The starting design was a 119-residue nanobody modelled against FlgA, the flagellar basal body P-ring formation chaperone of Polynucleobacter. It lay across a largely hydrophobic set of strands and neighbouring loops near the C-terminal end of the target sequence.

Target: MLKITSFSVLKVILLGASLFAGQAFAQAPPALDKEIRTLVAKHPAMLNYKTSVEYVDPRIKVPDCPGGYEIELPTRTRLWGRVNIPVRCNKGAKWFVSLPVKIQVFGQYLVSSRQIQGNSRLSQGDFVLSEGDLSDLPDGFVQKPEDALGRQVIRPIAPGNPIFLNNLRESSVIRVGDQVKVKIVGSGFEAAGSGVAQSGGSSGDSVKVKMPDGQALQGKVIGPSTVEIKIN

Starting design: EVQLVESGGGLVQPGGSLRLSCAASGRTSSIILLGWFRQAPGQEREFVALILIALRKIDYSDSAKGRFTISRDNAKNTVYLQMNSLKPEDTGVYFCAAVLNGPEFEDYWGQGTQVTVSS

Predicted starting complex, target first:
């Protein structure tokens, strides 16, 4: 009189197995994944960027840690790109995993919109702002038009390529009509904006700049397309 | 020449608020900077908040950021400083200052208004 008991136990086991089939685990348990993403987003080097985390070695599966994970992000190393995250468990289990990840950072950078010849001077028609994964770029890419505009290119740039600072010469010449970066510097404050040059000059020269409010201010050329107005 | 007259100072408890006003008269069309500095006893005058009129921008010191708001009424040539969440460290004489466009960027100062934050 025990046939019903054996059949009922078998049904419960099969139902339990079906429930676990919907809970496949990634390389990191959900709690660890959430902690890692939170720590990356709060890291001082990452506060002003959109970030993502990718687990790059599918053969690594981090065990559970009943007592909680110990995660140590580098404080002085560049965090984006391919990094190894030390993960420790010392409570409820004892293990250590060096978890390889790719940390991506998304932002804007300048890309050539056409063929740019060597020794030519960059104009607004030579580049566009593009958005993408900054972690895939070599260091020294230009992010702001004002850091490239009017500078001489050393080597040719084929269409669709990032603009790099090491391929740009300093330009000290400001011409009438040039859009310039303006720095206003005073006691305990510094502000930046833009204006239009009303006179020309080289580094160290005084030039007049038409400001956004319509006033013309006298300033000193301090670098490429850059004028300083010093207030004492 | 520009003349600057401050008002709105006084005694307030910590966490309180004050609104300072500065009325400008004279050559006001030449003003490129207008705002507030303060001086505590025994200390140098320090920047608080500025309207950079030529740039159409506003700037705050680190100690003022998030608590103080500078604004301007163009029609009245008046600048205001709304000071919230005041601390004893904010105690001092608050000066309105203006910088005029010209060959040597002349600066002009008001007489100051006392702000005291104490319980």
């Amino acid at each position: 009189m025990l046939k019903i008991t054996s059949f009922s136990v078998l049904k419960v086991i099969l139902l339990g197995a079906s429930l676990f089939a919907g809970q496949a685990f990634a390389q990191a348990p959900p709690a660890l994944d959430k902690e890692i993403r939170t720590l990356v987003a709060k890291h001082p080097a990452m506060l002003n960027y959109k970030t993502s985390v990718e687990y790059v070695d599918p053969r690594i599966k981090v065990p559970d840690c009943p007592g909680g994970y110990e995660i140590e992000l580098p404080t002085r190393t560049r965090l984006w790109g391919r990094v190894n995250i030390p993960v420790r468990c010392n409570k409820g289990a004892k293990w250590f995993v060096s978890l390889p990840v790719k940390i991506q950072v998304f932002g804007q950078y300048l890309v050539s919109s056409r063929q740019i010849q060597g020794n030519s001077r960059l104009s607004q028609g030579d580049f566009v702002l593009s958005e993408g994964d900054l972690s895939d770029l070599p260091d020294g890419f230009v992010q702001k038009p004002e850091d490239a505009l009017g500078r001489q290119v050393i080597r040719p740039i084929a269409p669709g390529n990032p603009i790099f600072l090491n391929n740009l010469r300093e330009s000290s010449v400001i011409r009438v009509g040039d859009q310039v970066k303006v720095k206003i510097v005073g006691s305990g404050f510094e502000a930046a904006g833009s204006g239009v040059a009303q006179s020309g000059g080289s580094s160290g020269d005084s030039v007049k700049v038409k400001m956004p409010d319509g006033q013309a201010l006298q300033g000193k050329v301090i670098g490429p397309s850059t004028v300083e107005i010093k207030i004492n | 020449e520009v003349q600057l007259v401050e008002s709105g100072g006084g005694l307030v408890q910590p966490g309180g608020s004050l609104r300072l006003s500065c009325a400008a008269s004279g050559r006001t069309s030449s003003i490129i900077l207008l705002g507030w500095f303060r001086q505590a006893p025994g200390q140098e005058r320090e920047f608080v908040a500025l309207i950079l009129i030529a740039l159409r921008k506003i700037d705050y010191s680190d100690s003022a950021k998030g608590r103080f708001t500078i604004s301007r009424d163009n029609a009245k040539n008046t600048v205001y400083l709304q000071m919230n969440s005041l601390k004893p460290e904010d105690t001092g004489v608050y000066f309105c200052a203006a910088v005029l466009n010209g060959p040597e960027f002349e600066d002009y100062w008001g007489q100051g208004t006392q702000v005291t934050v104490s319980s």

Numbering is sequential along each chain, not by an antibody scheme, so every residue named above 119 belongs to the target. In CDR2, L52, A54 and L55 covered a patch formed by target I184, A191 and M211, while A54, R56 and K57 hydrogen-bonded to the target's backbone. CDR1 and CDR3 met target Q215 and L217, CDR3 also covered I229 and I231, and L33, F47 and L50 gathered around target F189.

All structures were computer models, and all effects on binding were predicted from them rather than measured. Each variant was compared with its parent, the best design up to that point.

L52I+L55P ranked far worse than the starting design. The variant could not be placed reliably on the target, so its contacts were unknown. Both leucines had rested against target I184 and A191. A branch next to the backbone at 52 or a rigid proline at 55 may have distorted CDR2.

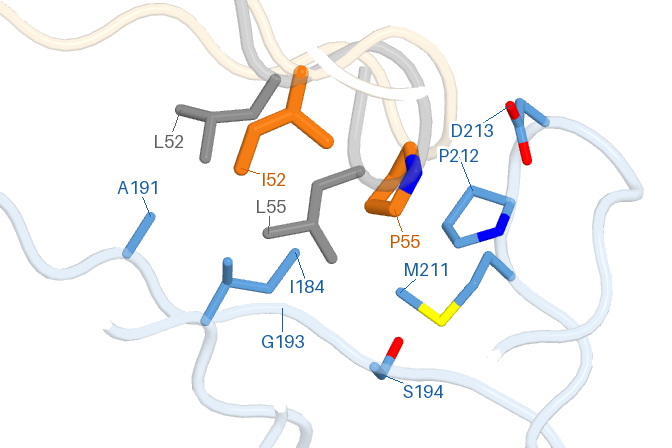
L52I+L55P laid onto the parent's pose near target I184, A191 and M211, with old side chains gray, new ones orange and target residues blue. Throughout, dashed lines are the polar contacts of just the one model drawn; the description keeps to bonds found in a majority of the models.

L50M+R56L left computed binding about the same and was not kept. M50 still met target F189, now joined by framework F37. L56 stayed against target P212 and D213 but lost arginine's hydrogen bond to the P212 backbone, suggesting that covering this loop may matter more than bonding to it.

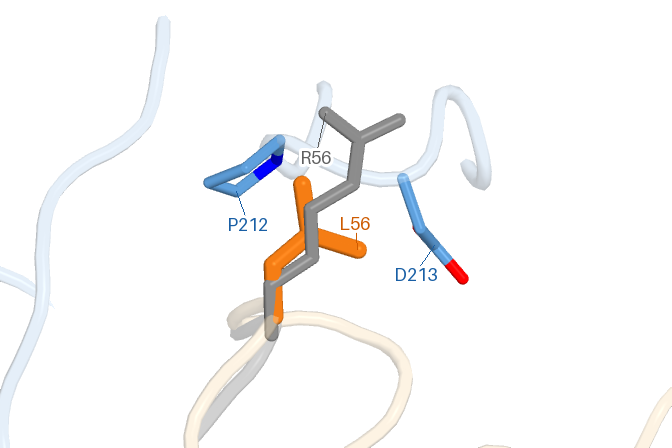
R56L beside target P212 and D213.

L52M+F105L was predicted to weaken binding. M52 kept target A191 but lost I184, and L105 only grazed target I229 and I231, where the phenylalanine ring had sat firmly. Both edits thinned the hydrophobic contact, so either could have been responsible.

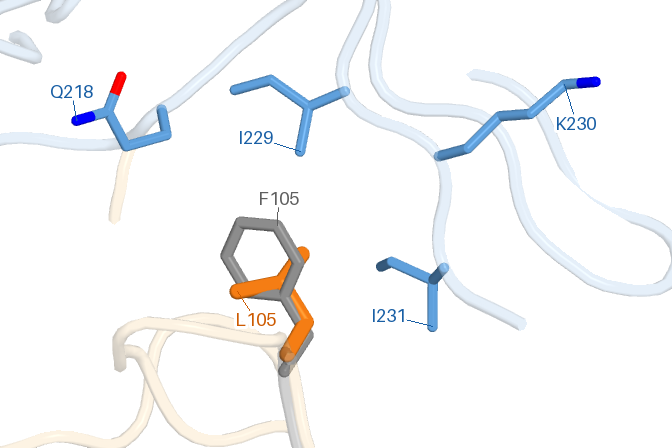
F105L with target Q218, I229, K230 and I231.

With A54N+F105M, computed binding went down sharply. No dependable model of the complex emerged. The edits put a larger, polar group where alanine had fitted against target M211, and a flexible chain where a ring had covered I229 and I231. Their effects could not be separated.

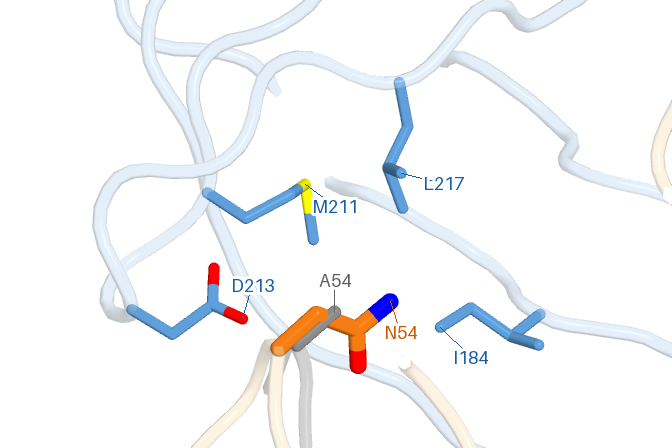
A54N among target I184, M211, D213 and L217.

L52F+D107T was predicted to boost binding and became the parent. F52 retained target I184 and A191 and extended to F189 and E190, plausibly because a broad ring covers more of the strand surface than leucine does. T107 brushed target I231, whereas aspartate had made no lasting contact. Binder F37 also reached F189, and L55 reached A192. The contacts pointed to F52, although removing a charge near I231 may have helped too.

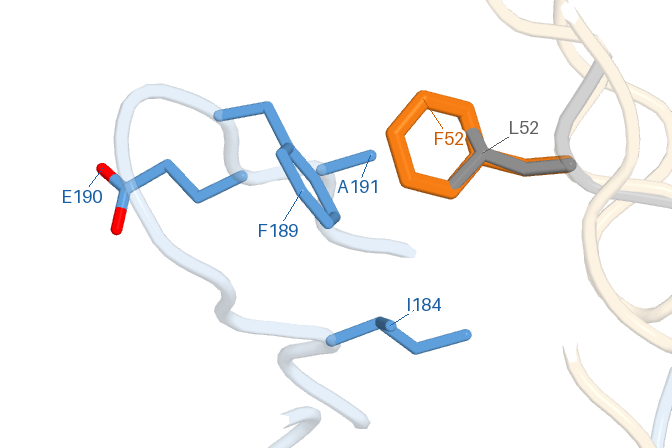
L52F with target I184, F189, E190 and A191.

L34I+E104P ranked better, and both edits were carried forward into the new parent. Neither position touched the target consistently, before or after. Neighbouring P103 gained contact with target Q218, while F52 lost E190. The benefit was presumably indirect: proline may have stiffened CDR3 in a useful shape, or I34 may have adjusted the nanobody's internal packing.

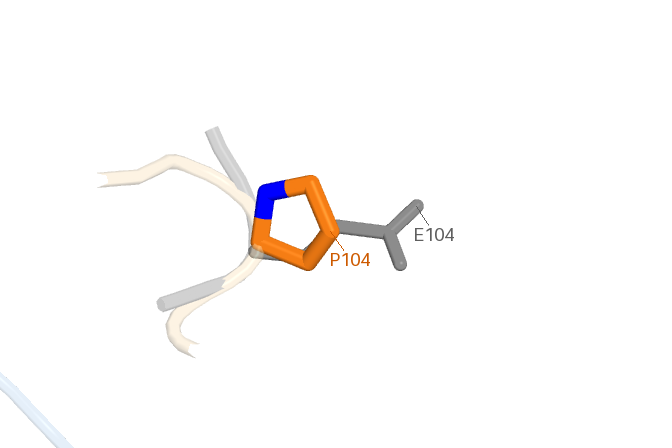
E104P, with no target residue close enough to be drawn.

F105S+T107A was expected to reduce affinity greatly. Small, polar S105 only skimmed target I229 and I231, and A107 lost threonine's light touch on I231 and N232. In CDR2, A54 lost its backbone hydrogen bond with target D213, and L55 left G193 and M211. Loosening CDR3 may therefore have unsettled the wider interface.

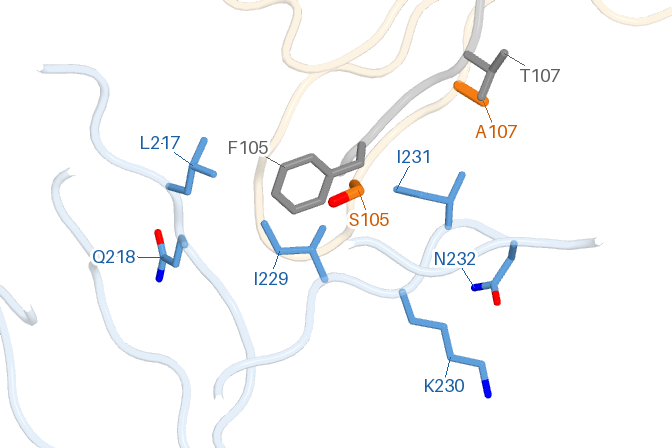
F105S+T107A near target Q218, I229, I231 and N232.

A54K+P103Q ranked far below the parent. Its position on the target was uncertain. A54 had been tucked against target M211 and L217, probably a poor place for a long, charged lysine, and replacing P103 removed the rigid ring that had met target Q218.

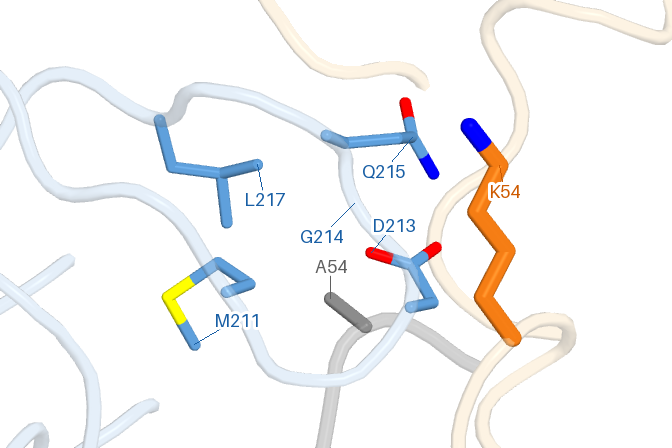
A54K laid onto the parent's pose, near target M211, D213 and L217.

For I32L+P103H, the prediction was much weaker binding. L32 still met target L217 and H103 still met Q218, so the local contacts did not explain it. CDR2, however, changed its hold. It gained contacts with target V182 and E190, but lost the A54 backbone bond and R56 contact with D213, along with L55's contact with G193. Those losses may have outweighed the gains.

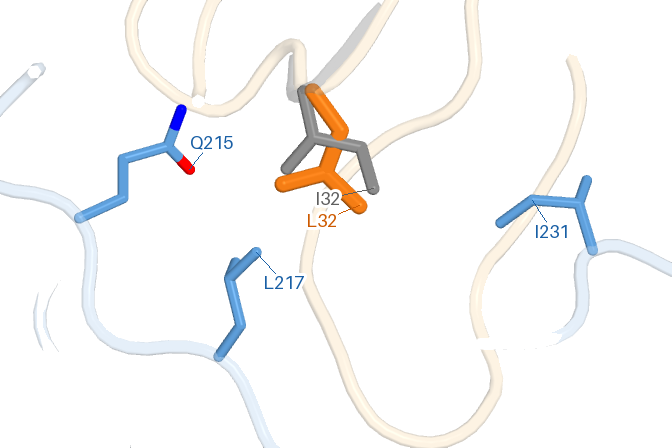
I32L beside target Q215, L217 and I231.

I32M+L55N sent computed binding far down. Modelling gave no trustworthy placement. L55 had spanned target I184, A191, A192, G193 and M211, and burying a polar amide on that mostly nonpolar surface would probably be costly. Replacing I32, which had rested on target L217, may have contributed.

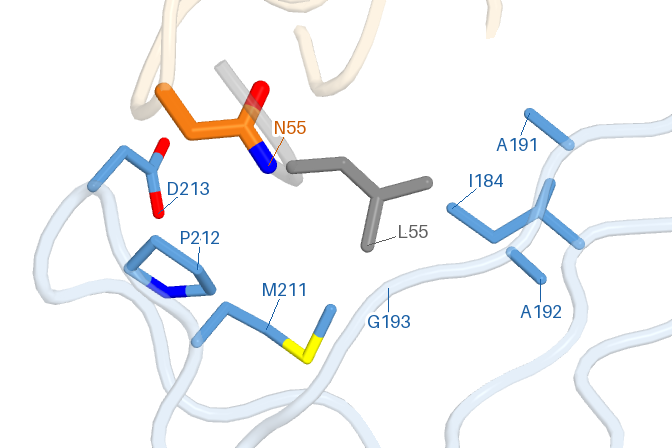
L55N laid onto the parent's pose, with target I184, A191, G193 and M211.

L50F+A54N was predicted to diminish binding severely. F50 remained on target F189, and N54 kept M211, L217 and a hydrogen bond to D213. Around them, L33 gained target I184, but L55 lost A192, R56 no longer lay against P212, and N101 lost L217. The added bulk may have eased neighbouring residues off the surface.

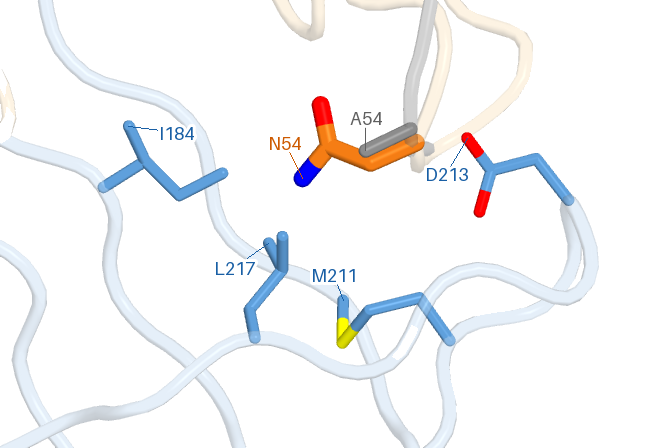
A54N near target M211, D213 and L217, with the parent laid onto the variant's pose.

F52L+N101I ranked worse. Back as leucine, residue 52 held target A191 but not I184 or F189. I101 stayed on target L217, but its side chain could not make asparagine's hydrogen bond to the A216 backbone. I31 also lost its bond to target Q215, and L55 lost A191 and A192. This fitted a preference for a ring at 52 without isolating it.

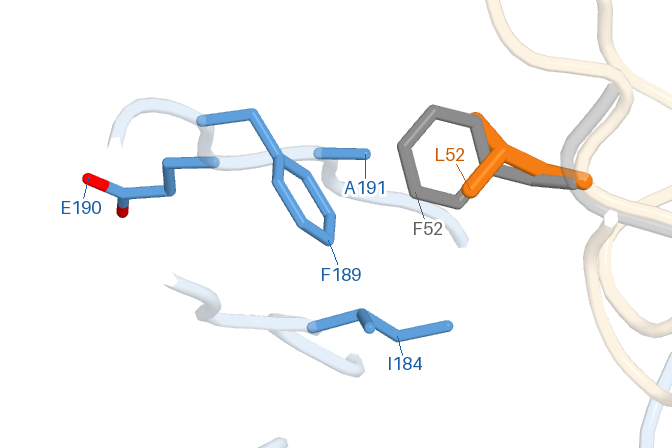
F52L with target I184, F189, E190 and A191.

Computed binding fell steeply with R56H+F105G. H56 stayed against target P212 and D213 without arginine's hydrogen bond, while G105 had no side chain to cover Q218, I229 and I231. Since the earlier R56L variant had lost the same bond at little apparent cost, the missing ring was the likelier cause.

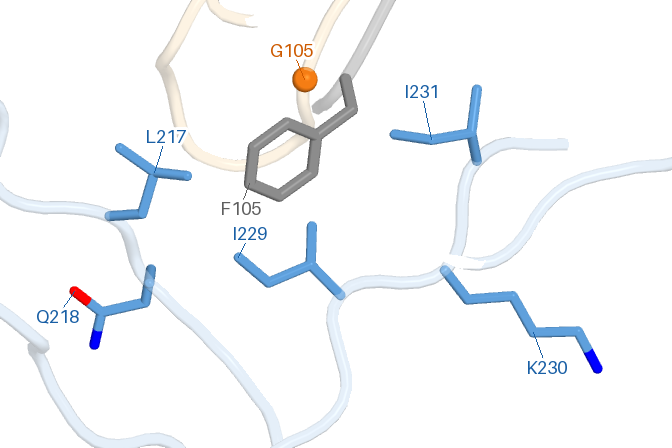
F105G facing target Q218, I229 and I231.

L55T+R56N was expected to lower affinity by a wide margin. T55 left leucine's hydrophobic patch and met only target P212, and N56 made no stable contact. The nanobody shifted: F52 left target F189 and reached A192 and M211, and K57 lost its bond to the A192 backbone. The shorter, polar pair seemed unable to hold CDR2 in place.

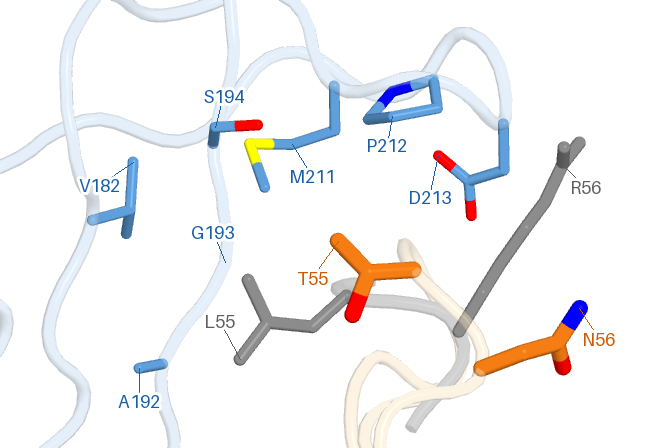
L55T+R56N near target G193, M211, P212 and D213.

L33Y+A54D ranked much worse. The model settled on no convincing complex. Aspartate would have brought a negative charge beside target D213 and the nonpolar M211 and L217, while tyrosine may have been too large where L33 had met I231.

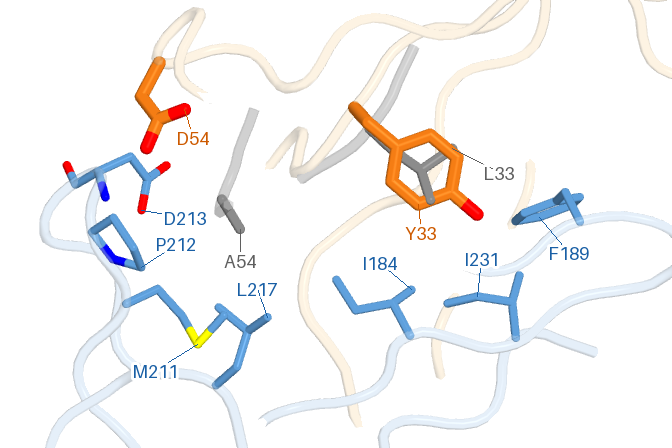
L33Y+A54D laid onto the parent's pose, with target M211, D213, L217 and I231.

F52Y+N101R made essentially no difference to predicted binding, and the parent was retained. Y52 covered target I184, F189 and A191 just as phenylalanine had. R101 stayed on target L217 and hydrogen-bonded to Q215 instead of A216, while I31 lost its own bond to Q215 and L55 lost G193. Keeping both a ring and a hydrogen-bond donor may explain the even result.

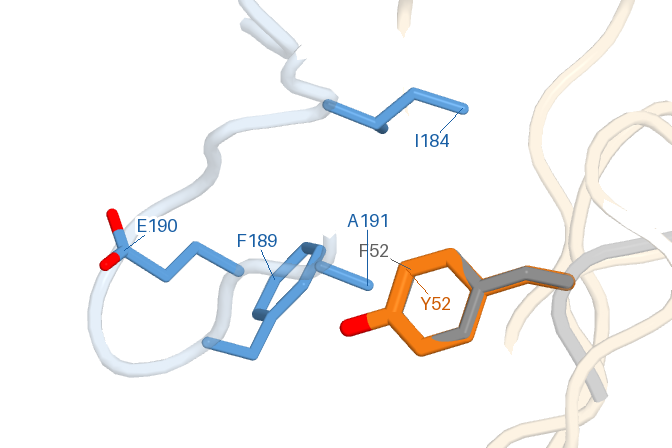
F52Y beside target I184, F189, E190 and A191.

S29Y+V99L was predicted to weaken binding. Y29, like serine, hardly reached target Q215, and L99 remained on I231. Further away, F52 gained target E190, but A54 lost its backbone bond with D213, R56 lost contact with that residue, and L55 left M211. One or both larger side chains may have tilted CDR2 away from the target.

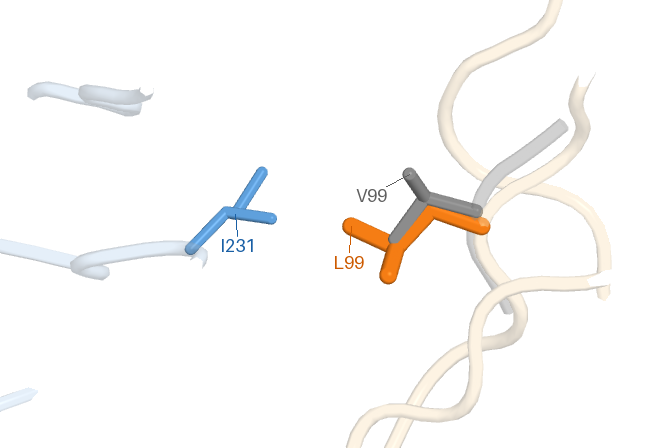
V99L next to target I231.

The best design overall carried L34I+L52F+E104P+D107T. It ranked far better than the starting design, and its interface was predicted with confidence.

Final design: EVQLVESGGGLVQPGGSLRLSCAASGRTSSIILIGWFRQAPGQEREFVALIFIALRKIDYSDSAKGRFTISRDNAKNTVYLQMNSLKPEDTGVYFCAAVLNGPPFETYWGQGTQVTVSS

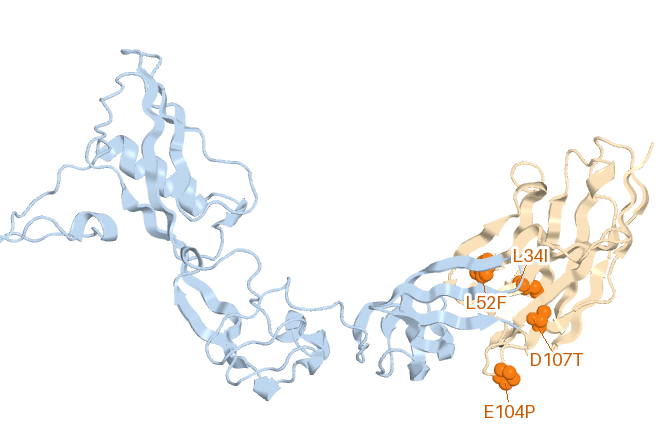
The whole final complex, with the target pale blue, the binder pale orange and side chains that differ from the start as orange spheres.

The predictions favored a binder that covered FlgA's hydrophobic strands with both CDR2 and CDR3, though the paired edits left each position's role an inference. They favored an aromatic residue at 52 over target I184, F189 and A191, leucine at 55 between I184 and M211, and phenylalanine at 105 over I229 and I231. Position 54 did best as a small alanine, with its backbone bonded to target D213. Hydrophobic residues around target F189 and a hydrogen-bond donor at 101 completed the interface, with I34 and P104 together apparently helping indirectly.

The edits to avoid, by these predictions, were larger or charged residues at 54, polar residues or proline at 55, and loss of the ring at 105. Even mild-looking changes at 32 and 99 warranted caution, since they appeared in variants that kept their local contacts but lost CDR2's modelled hold on target D213.